The target is the ribonuclease P protein component from Candidatus Saccharibacteria, possibly just one domain of it: MLAQKHRFHGHASLKYVYRNGAVSRSRLFMVRAVPNSRRMDPRCSVVVSKKVLKSAVGRNRIRRRVYHLLHARLAEFVGAQDVVVMVCTAEVALVPYEELMAQLYTQLTDVGVFAPQE
The binder is a minibinder of 66 residues, and it starts as: QPPFFFNLEFARELGGSPPDVKKYAKQQIKETKEELKEGKMSEEEANFFIAFYEDVIDEAKEAEKQ

Computed backbone of the complex, before any changes:
Amino acid sequence: MLAQKHRFHGHASLKYVYRNGAVSRSRLFMVRAVPNSRRMDPRCSVVVSKKVLKSAVGRNRIRRRVYHLLHARLAEFVGAQDVVVMVCTAEVALVPYEELMAQLYTQLTDVGVFAPQE
Amino acid sequence: QPPFFFNLEFARELGGSPPDVKKYAKQQIKETKEELKEGKMSEEEANFFIAFYEDVIDEAKEAEKQ
Repeated sequence: MLAQKHRFHGHASLKYVYRNGAVSRSRLFMVRAVPNSRRMDPRCSVVVSKKVLKSAVGRNRIRRRVYHLLHARLAEFVGAQDVVVMVCTAEVALVPYEELMAQLYTQLTDVGVFAPQE
Repeated sequence: QPPFFFNLEFARELGGSPPDVKKYAKQQIKETKEELKEGKMSEEEANFFIAFYEDVIDEAKEAEKQ
């Protein structure tokens, strides 16, 4: 227990996000987020499994596209948070930008990354 | 400075170079698969960790080309 904690601070943070983070699930994305009071700035990871798309080039294109969406709204993040966006389908490469942004915005709001609109 | 190199930034927090980071990620995938097989972890949880470390491996391989 103690040895694992000291060995993998980044790994422990990932476990914390999975176990304690708020979750929003859709056909396109699974989003997990947890506040990180030890940081001043948000951290985001976009993850595309080989089960979703075997092509590494294709996975990188999807990651870049989703990171671009996140970057466009970075100023709206409520405080420092650790955010993992898991892409659920290769269709994300083909979905129009406005539709992806709307879906991601909804899910980021659901997990507390954005302030409630209402 | 973009906050969006989270996967590689996570790996650098582990104190490794790209080859060491890749080795570590492969071990984590192996351990996750073993826990799934033993019933200690759901398929959803296993997929989450495996996908994350697959991305770490992708980024480490890209860094090795530099």

The target is the protein partner of the RNA enzyme that trims precursor tRNAs. The site combines two characters. One is greasy: Leu14, Val47, Val84 and Met86, with Tyr18 and Tyr67 nearby. The other is strongly basic: Arg25, Arg32, Arg39, Arg43, Arg59, Arg63 and Arg64. The binder meets it mainly with helix 1 and helix 3. In the starting model, Phe48 on helix 3 packs against the target's Leu14, Tyr18, Arg32, Val84 and Met86, while acidic residues such as Glu13, Glu44 and Asp58 pair with arginines.

All structures and verdicts here are computed; no experiment stands behind them. Each candidate applies one or more edits to the running best, and replaces it only if its predicted binding is better. In an edit such as G15W, the old residue comes first, then the position in the binder, then the new residue.

What is the expected binding outcome of G15W? Gly15 lies at the end of helix 1 and has no steady contact with the target. Predicted binding is probably unchanged, so the running best stays as it is. Trp15 finds no steady contact either. The modelled pose shifts, with Phe4 gaining the target's His68 while Glu44 loses its salt bridge to Arg32. Such a mixed exchange may be why the prediction stays level.

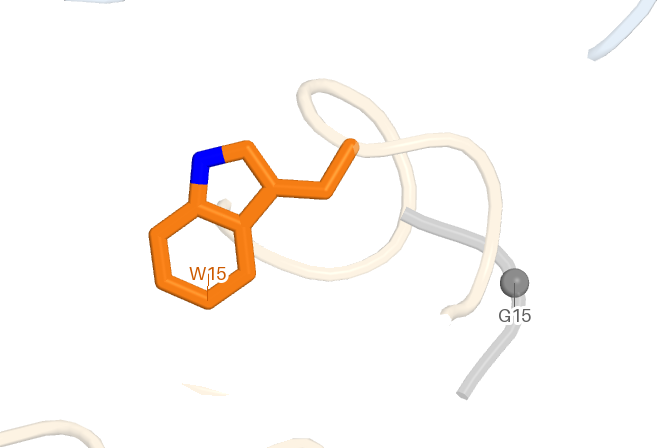
G15W, with the old residue in gray and the new one in orange, the earlier binder laid onto the new pose, and no target residue (these would be blue) close enough to be drawn. Dashes in these pictures mark polar contacts in a single prediction; the text counts only contacts that most of the models share.

Does the trio F6D, E45D and F48L sacrifice binding strength? Phe6 on helix 1 packs on the target's Arg43, Cys44 and Ser45. On helix 3, Glu45 packs on Tyr18, and Phe48 covers the greasy patch. Yes, some predicted strength is sacrificed, and the running best stands. Asp6 only grazes Tyr67, Asp45 still holds Tyr18, and Leu48 no longer packs on Leu14 or Val84. Losing two aromatic side chains probably costs greasy contact, though the three edits can't be separated.

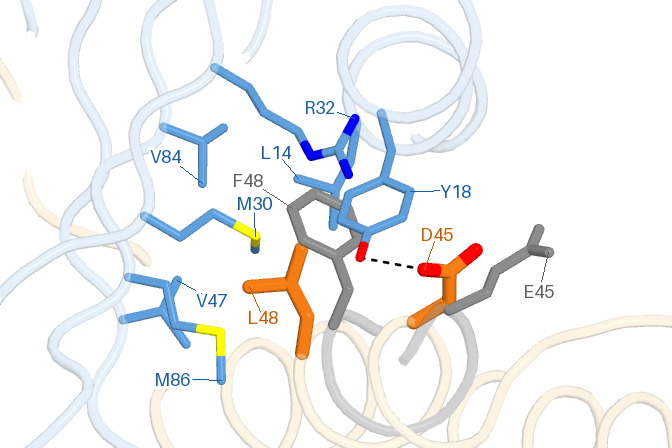
F48L and E45D beside the target's Leu14, Tyr18, Met30, Arg32, Val47, Val84 and Met86.

Would the variant with E13Y, A51N and F52Q bind the target weaker than the running best, or stronger? Glu13 on helix 1 forms salt bridges with the target's Arg39 and Arg43. On helix 3, Ala51 packs on Ser49 and Phe52 on Leu14. Weaker, most likely, by prediction, so nothing carries forward. The model can't place this variant reliably, so its new contacts can't be read. The set removes an acid facing arginines and an aromatic facing leucine, and either loss could contribute.

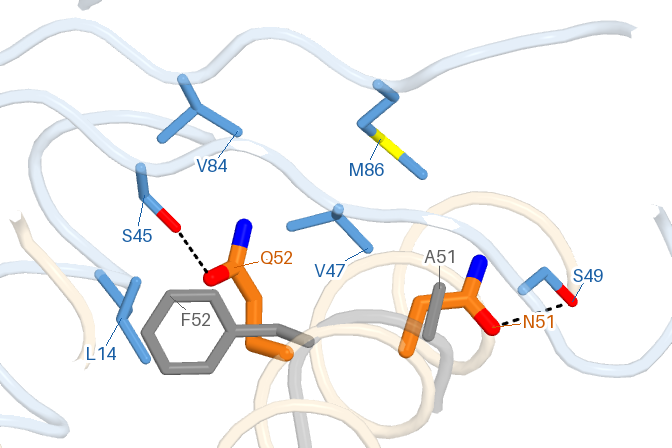
F52Q and A51N beside the target's Leu14, Ser45, Val47, Ser49, Val84 and Met86.

I would be grateful to learn whether the F10Q variant is expected to keep, gain or lose binding to the target. Phe10, on helix 1, packs only on the target's Gly10. It is predicted to keep its binding, so the running best doesn't change. Gln10 lightly brushes His6, Arg7, Phe8 and Arg43, and in the shifted pose Tyr53 loses its contacts with His11. Phe10 has little to lose in this pose, which may be why the swap costs little.

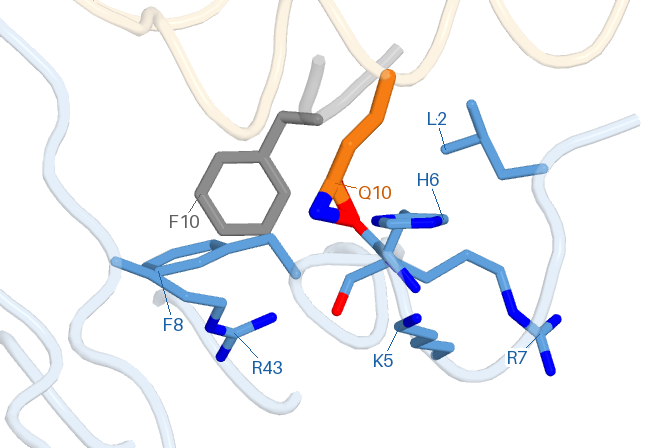
F10Q, with the earlier binder laid onto the new pose, near the target's Leu2, Lys5, His6, Arg7, Phe8 and Arg43.

How's binding affected by Y24Q together with D55N? Tyr24 on helix 2 grazes the target's Phe8 and His11. Asp55 on helix 3 packs on Arg63 and forms a salt bridge with it. Positively, according to the prediction, and both edits join the running best. Gln24 has no steady contact. Asn55 keeps a hydrogen bond to Arg63 and adds side-chain hydrogen bonds to the backbone of Val46 and Val48. An uncharged amide probably suits this mix of arginine and strand backbone, but the pose also shifts, and the edits arrive as a pair.

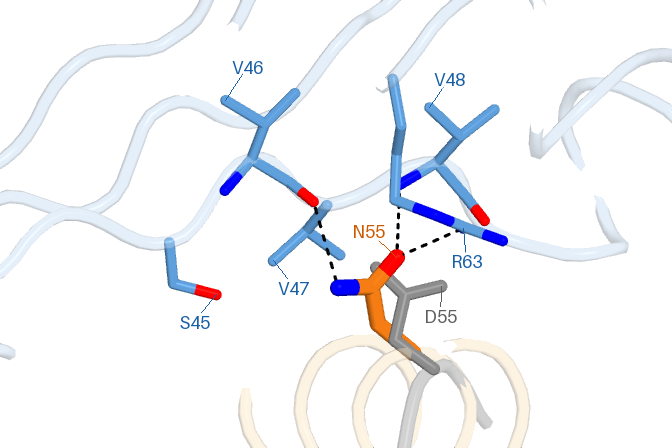
D55N beside the target's Ser45, Val46, Val47, Val48 and Arg63.

What is the expected binding outcome of F10W, P18S and A51N together? In the new running best, Phe10 packs on the target's Arg43, Ser45 and Asp82. Pro18, in a loop, has no steady contact, and Ala51 lightly touches Val47, Ser49 and Met86. Predicted binding is better, and all three edits carry forward. Trp10 now packs on Leu14, Arg43 and Asp82, Ser18 touches nothing steadily, and Asn51 packs on Ser49. The wider aromatic at position 10 may help by reaching Leu14, but this candidate can't isolate it.

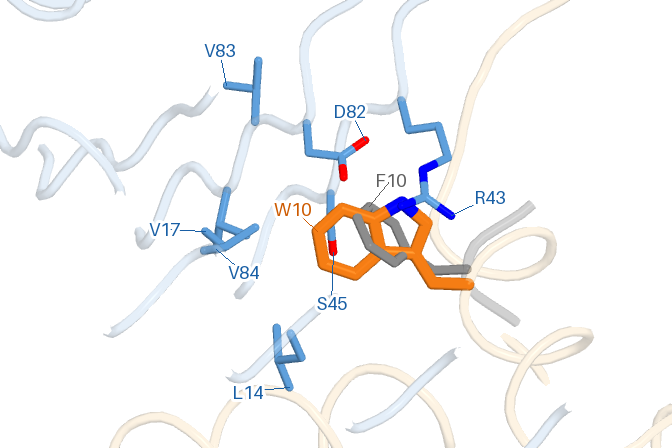
F10W beside the target's Leu14, Val17, Arg43, Ser45, Asp82, Val83 and Val84.

Does E45A sacrifice binding strength? Glu45 on helix 3 packs on the target's Tyr18 and forms a salt bridge with Arg19. No, predicted strength is preserved, and the running best keeps its glutamate. Ala45 gives up the salt bridge but still packs on Tyr18, and its backbone gains a hydrogen bond there. The surviving Tyr18 contact probably makes up for the lost charge pair.

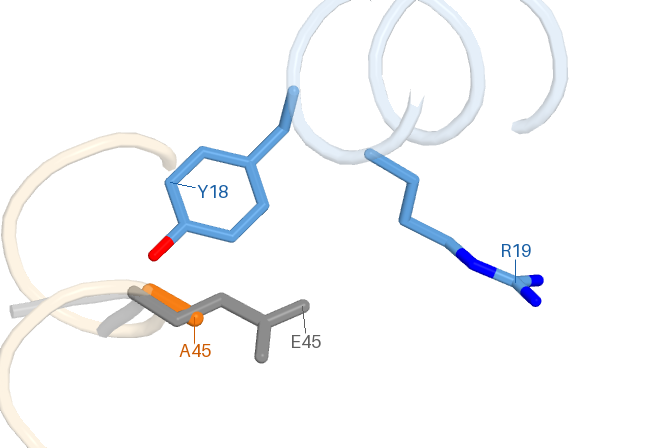
E45A beside the target's Tyr18 and Arg19.

Would the variant with Q24E, N55D and A63L bind the target weaker than the running best, or stronger? Gln24 grazes the target's Arg7, and Ala63, late in helix 3, has no steady contact. Asn55 packs on Val47 and hydrogen-bonds to Arg63 and to the backbone of Val46 and Val48. Weaker, most likely, and by a wide predicted margin, so all three edits are dropped. Asp55 regains a salt bridge with Arg63 but loses the bond to Val46's backbone. Glu24 and Leu63 touch nothing steadily, while Glu9 loses its contacts with Arg39 and Arg43. These contacts don't fully explain so large a drop.

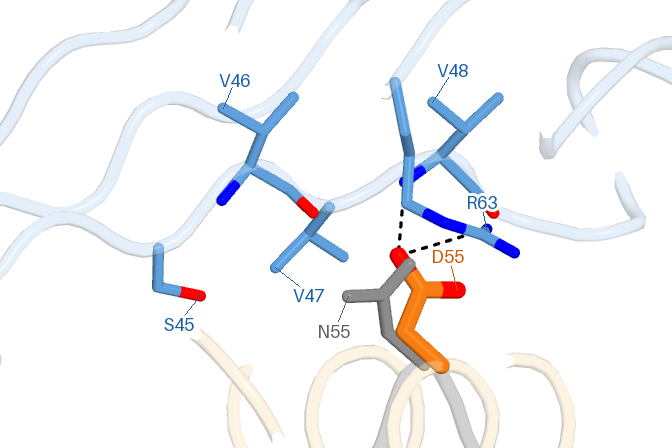
N55D beside the target's Ser45, Val46, Val47, Val48 and Arg63.

I would be grateful to learn whether the variant with F4Y and N55I is expected to keep, gain or lose binding to the target. Phe4, in the loop before helix 1, has no steady contact in the running best, while Asn55 holds the hydrogen bonds just described. It is predicted to lose binding, heavily, so neither edit is kept. Tyr4 gains packing on the target's Tyr67 and Leu74. Ile55 still packs on Val47 and Arg63, but its side chain can't hydrogen-bond, which probably hurts beside exposed backbone and an arginine.

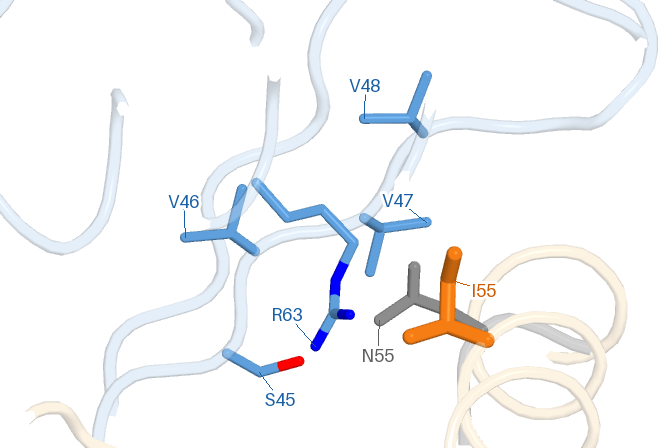
N55I beside the target's Ser45, Val46, Val47, Val48 and Arg63.

How's binding affected by E13P with F52Y? Glu13 pairs with the target's Arg39 and Arg43 and shares a backbone hydrogen bond with Arg7. Phe52 packs on Leu14, Ser45 and Val84. It isn't, really, in the prediction, and the running best stays put. Pro13 merely skims His9, and Tyr52 keeps only Leu14. The listed contacts shrink without a matching penalty, and they don't show why.

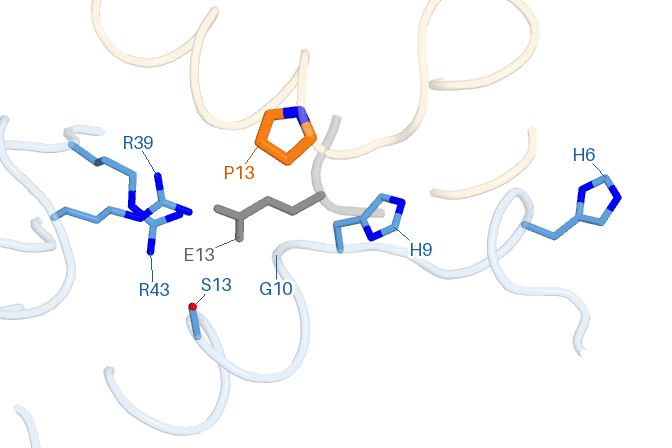
E13P beside the target's His6, His9, Gly10, Ser13, Arg39 and Arg43.

What is the expected binding outcome of G15W on the present running best, which now carries Trp10 and Asn55? Gly15 lightly touches the target's His6 and Arg7. Predicted binding is better, and Trp15 joins the running best. Trp15 itself has no steady contact. As the pose shifts, Asn7 gains packing on Ser45 and hydrogen bonds to Val46's backbone and, through its own backbone, to Tyr67, while Glu9 loses Arg39 and Arg43. Any benefit is probably indirect, and it depends on the background, since the same edit is predicted to be level on the starting design.

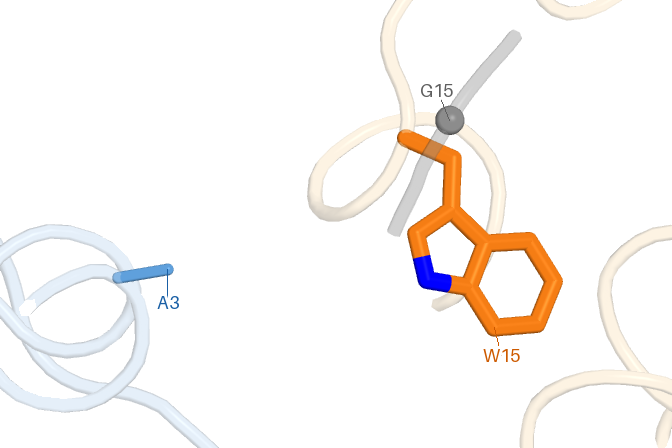
G15W near the target's Ala3.

Does the pair E44Q and D58W sacrifice binding strength? Both residues are on helix 3. Glu44 hydrogen-bonds to the target's Tyr18 and forms a salt bridge with Arg32; Asp58 forms salt bridges with Arg59 and Arg63. Yes, a great deal of predicted strength is sacrificed, and the running best remains. Gln44 only skims Tyr18 and Arg32, and Trp58 packs on Arg64 instead. Removing two negative charges from an arginine-rich surface is the likely problem, with the share of each unknown.

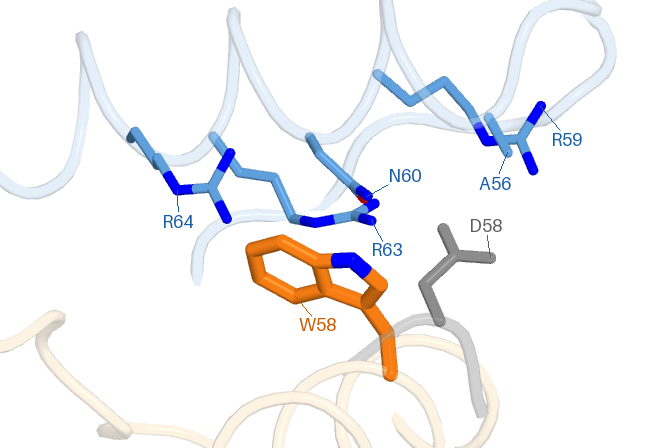
D58W beside the target's Ala56, Arg59, Asn60, Arg63 and Arg64.

Would the variant with F5M and D58Q bind the target weaker than the running best, or stronger? Phe5, in the loop before helix 1, has no steady contact, and Asp58 holds its two arginines. Weaker, most likely, and predicted to be far weaker, so the running best is unchanged. Met5 packs on the target's Arg43. Gln58 still hydrogen-bonds to Arg59 and Arg63 and adds Ala56, so contact isn't what goes missing there. Losing the negative charge is the likelier cost, though F5M may share in it.

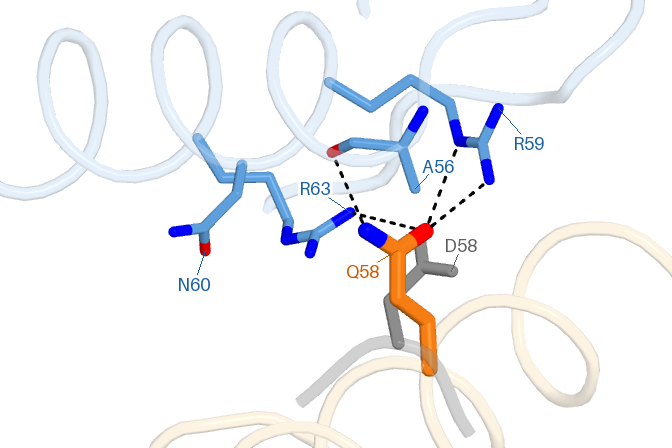
D58Q beside the target's Ala56, Arg59, Asn60 and Arg63.

I would be grateful to learn whether the W10Q variant is expected to keep, gain or lose binding to the target. Trp10 now packs on Leu14, Val17, Arg43, Cys44, Ser45, Asp82 and Val84 of the target. It is predicted to lose binding, by a large margin, so Trp10 stays. Gln10 has no steady contact, and Asn7 loses its bonds to Val46 and Tyr67. This edit stands alone, so the loss traces to position 10: a small polar side chain probably can't replace a broad aromatic here.

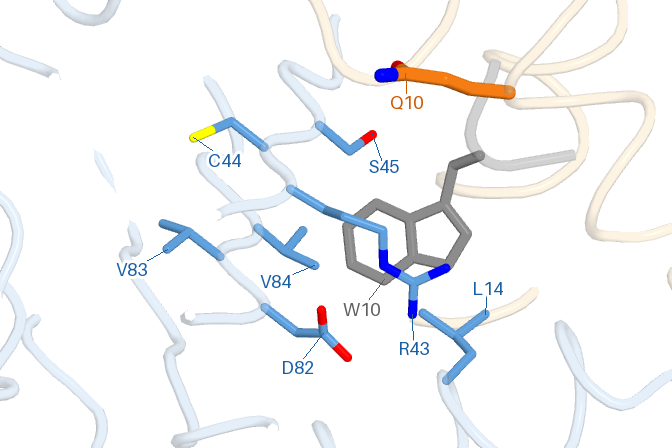
W10Q beside the target's Leu14, Arg43, Cys44, Ser45, Asp82, Val83 and Val84.

How's binding affected by N51Y, D58N and E59D together? Asn51 packs on the target's Ser49, Asp58 pairs with Arg59 and Arg63, and Glu59 pairs with Arg63 and hydrogen-bonds to Tyr67. Negatively, and strongly so in the prediction; none of the three is adopted. Tyr51 still packs on Ser49, and Asp59 keeps Arg63 but loses Tyr67. Asn58 bonds to Asn60 and leaves both arginines, so the missing charge is again a likely contributor.

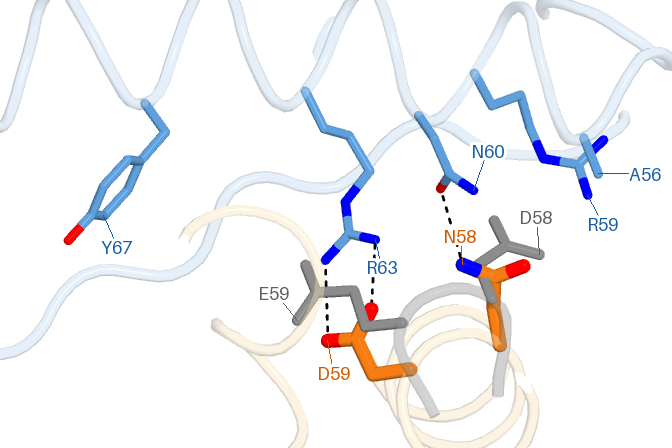
D58N and E59D beside the target's Ala56, Arg59, Asn60, Arg63 and Tyr67.

What is the expected binding outcome of E45D with F48Y? Glu45 packs on the target's Tyr18 and pairs with Arg19, while Phe48 packs on Leu14, Tyr18, Arg32, Val84 and Met86. Predicted binding is probably diminished, so the running best keeps both residues. Asp45 holds Tyr18 and Arg19. Tyr48 gains a hydrogen bond to Leu14's backbone but loses Arg32 and Val84, and Glu44 lets go of Arg32. The added polar group probably suits this greasy patch less well, though the two edits aren't separated.

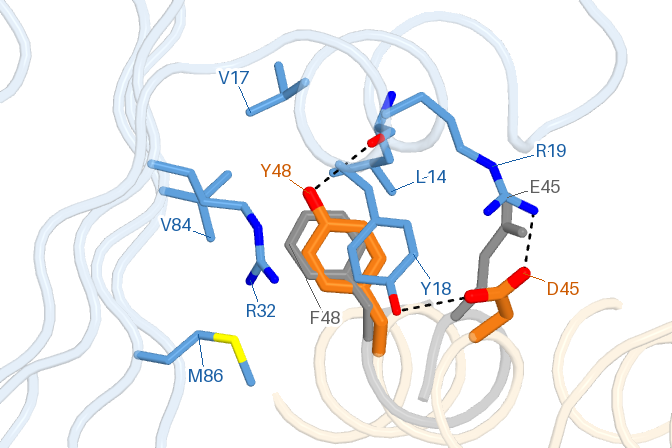
F48Y and E45D beside the target's Leu14, Val17, Tyr18, Arg19, Arg32, Val84 and Met86.

The overall best is therefore the design carrying F10W, G15W, P18S, Y24Q, A51N and D55N, with predicted binding far better than the start: QPPFFFNLEWARELWGSSPDVKKQAKQQIKETKEELKEGKMSEEEANFFINFYENVIDEAKEAEKQ

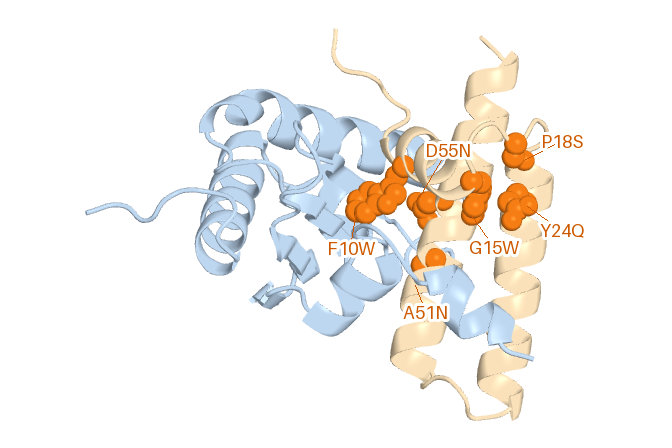
The whole final complex, with the target pale blue, the binder pale orange, and the side chains that differ from the start shown as orange spheres.

What does this target want from a binder? At position 10 the predictions favor a broad aromatic reaching Leu14, Cys44 and Val84; once Trp10 is settled there, glutamine alone is predicted to be very costly. At position 48 they favor phenylalanine over leucine or tyrosine, though E45D accompanies both of those swaps. Position 45 itself looks forgiving, since alanine is predicted to hold level.

Facing Arg59 and Arg63, position 58 appears to need a negative charge: Trp, Gln and Asn all coincide with large predicted losses, always alongside other edits. Glu44, facing Arg32, probably follows the same logic. Charge isn't the answer everywhere, however. Position 55 seems to favor asparagine, which bonds to both Arg63 and the strand backbone, while going back to aspartate or on to isoleucine coincides with large predicted losses, again in combination with other edits.

Trp15 is predicted to help only in the later background, without touching the target steadily, so an edit is best judged in the design that will carry it. The things the predictions advise against are small polar side chains in the greasy patch and neutral ones where an acid meets arginines.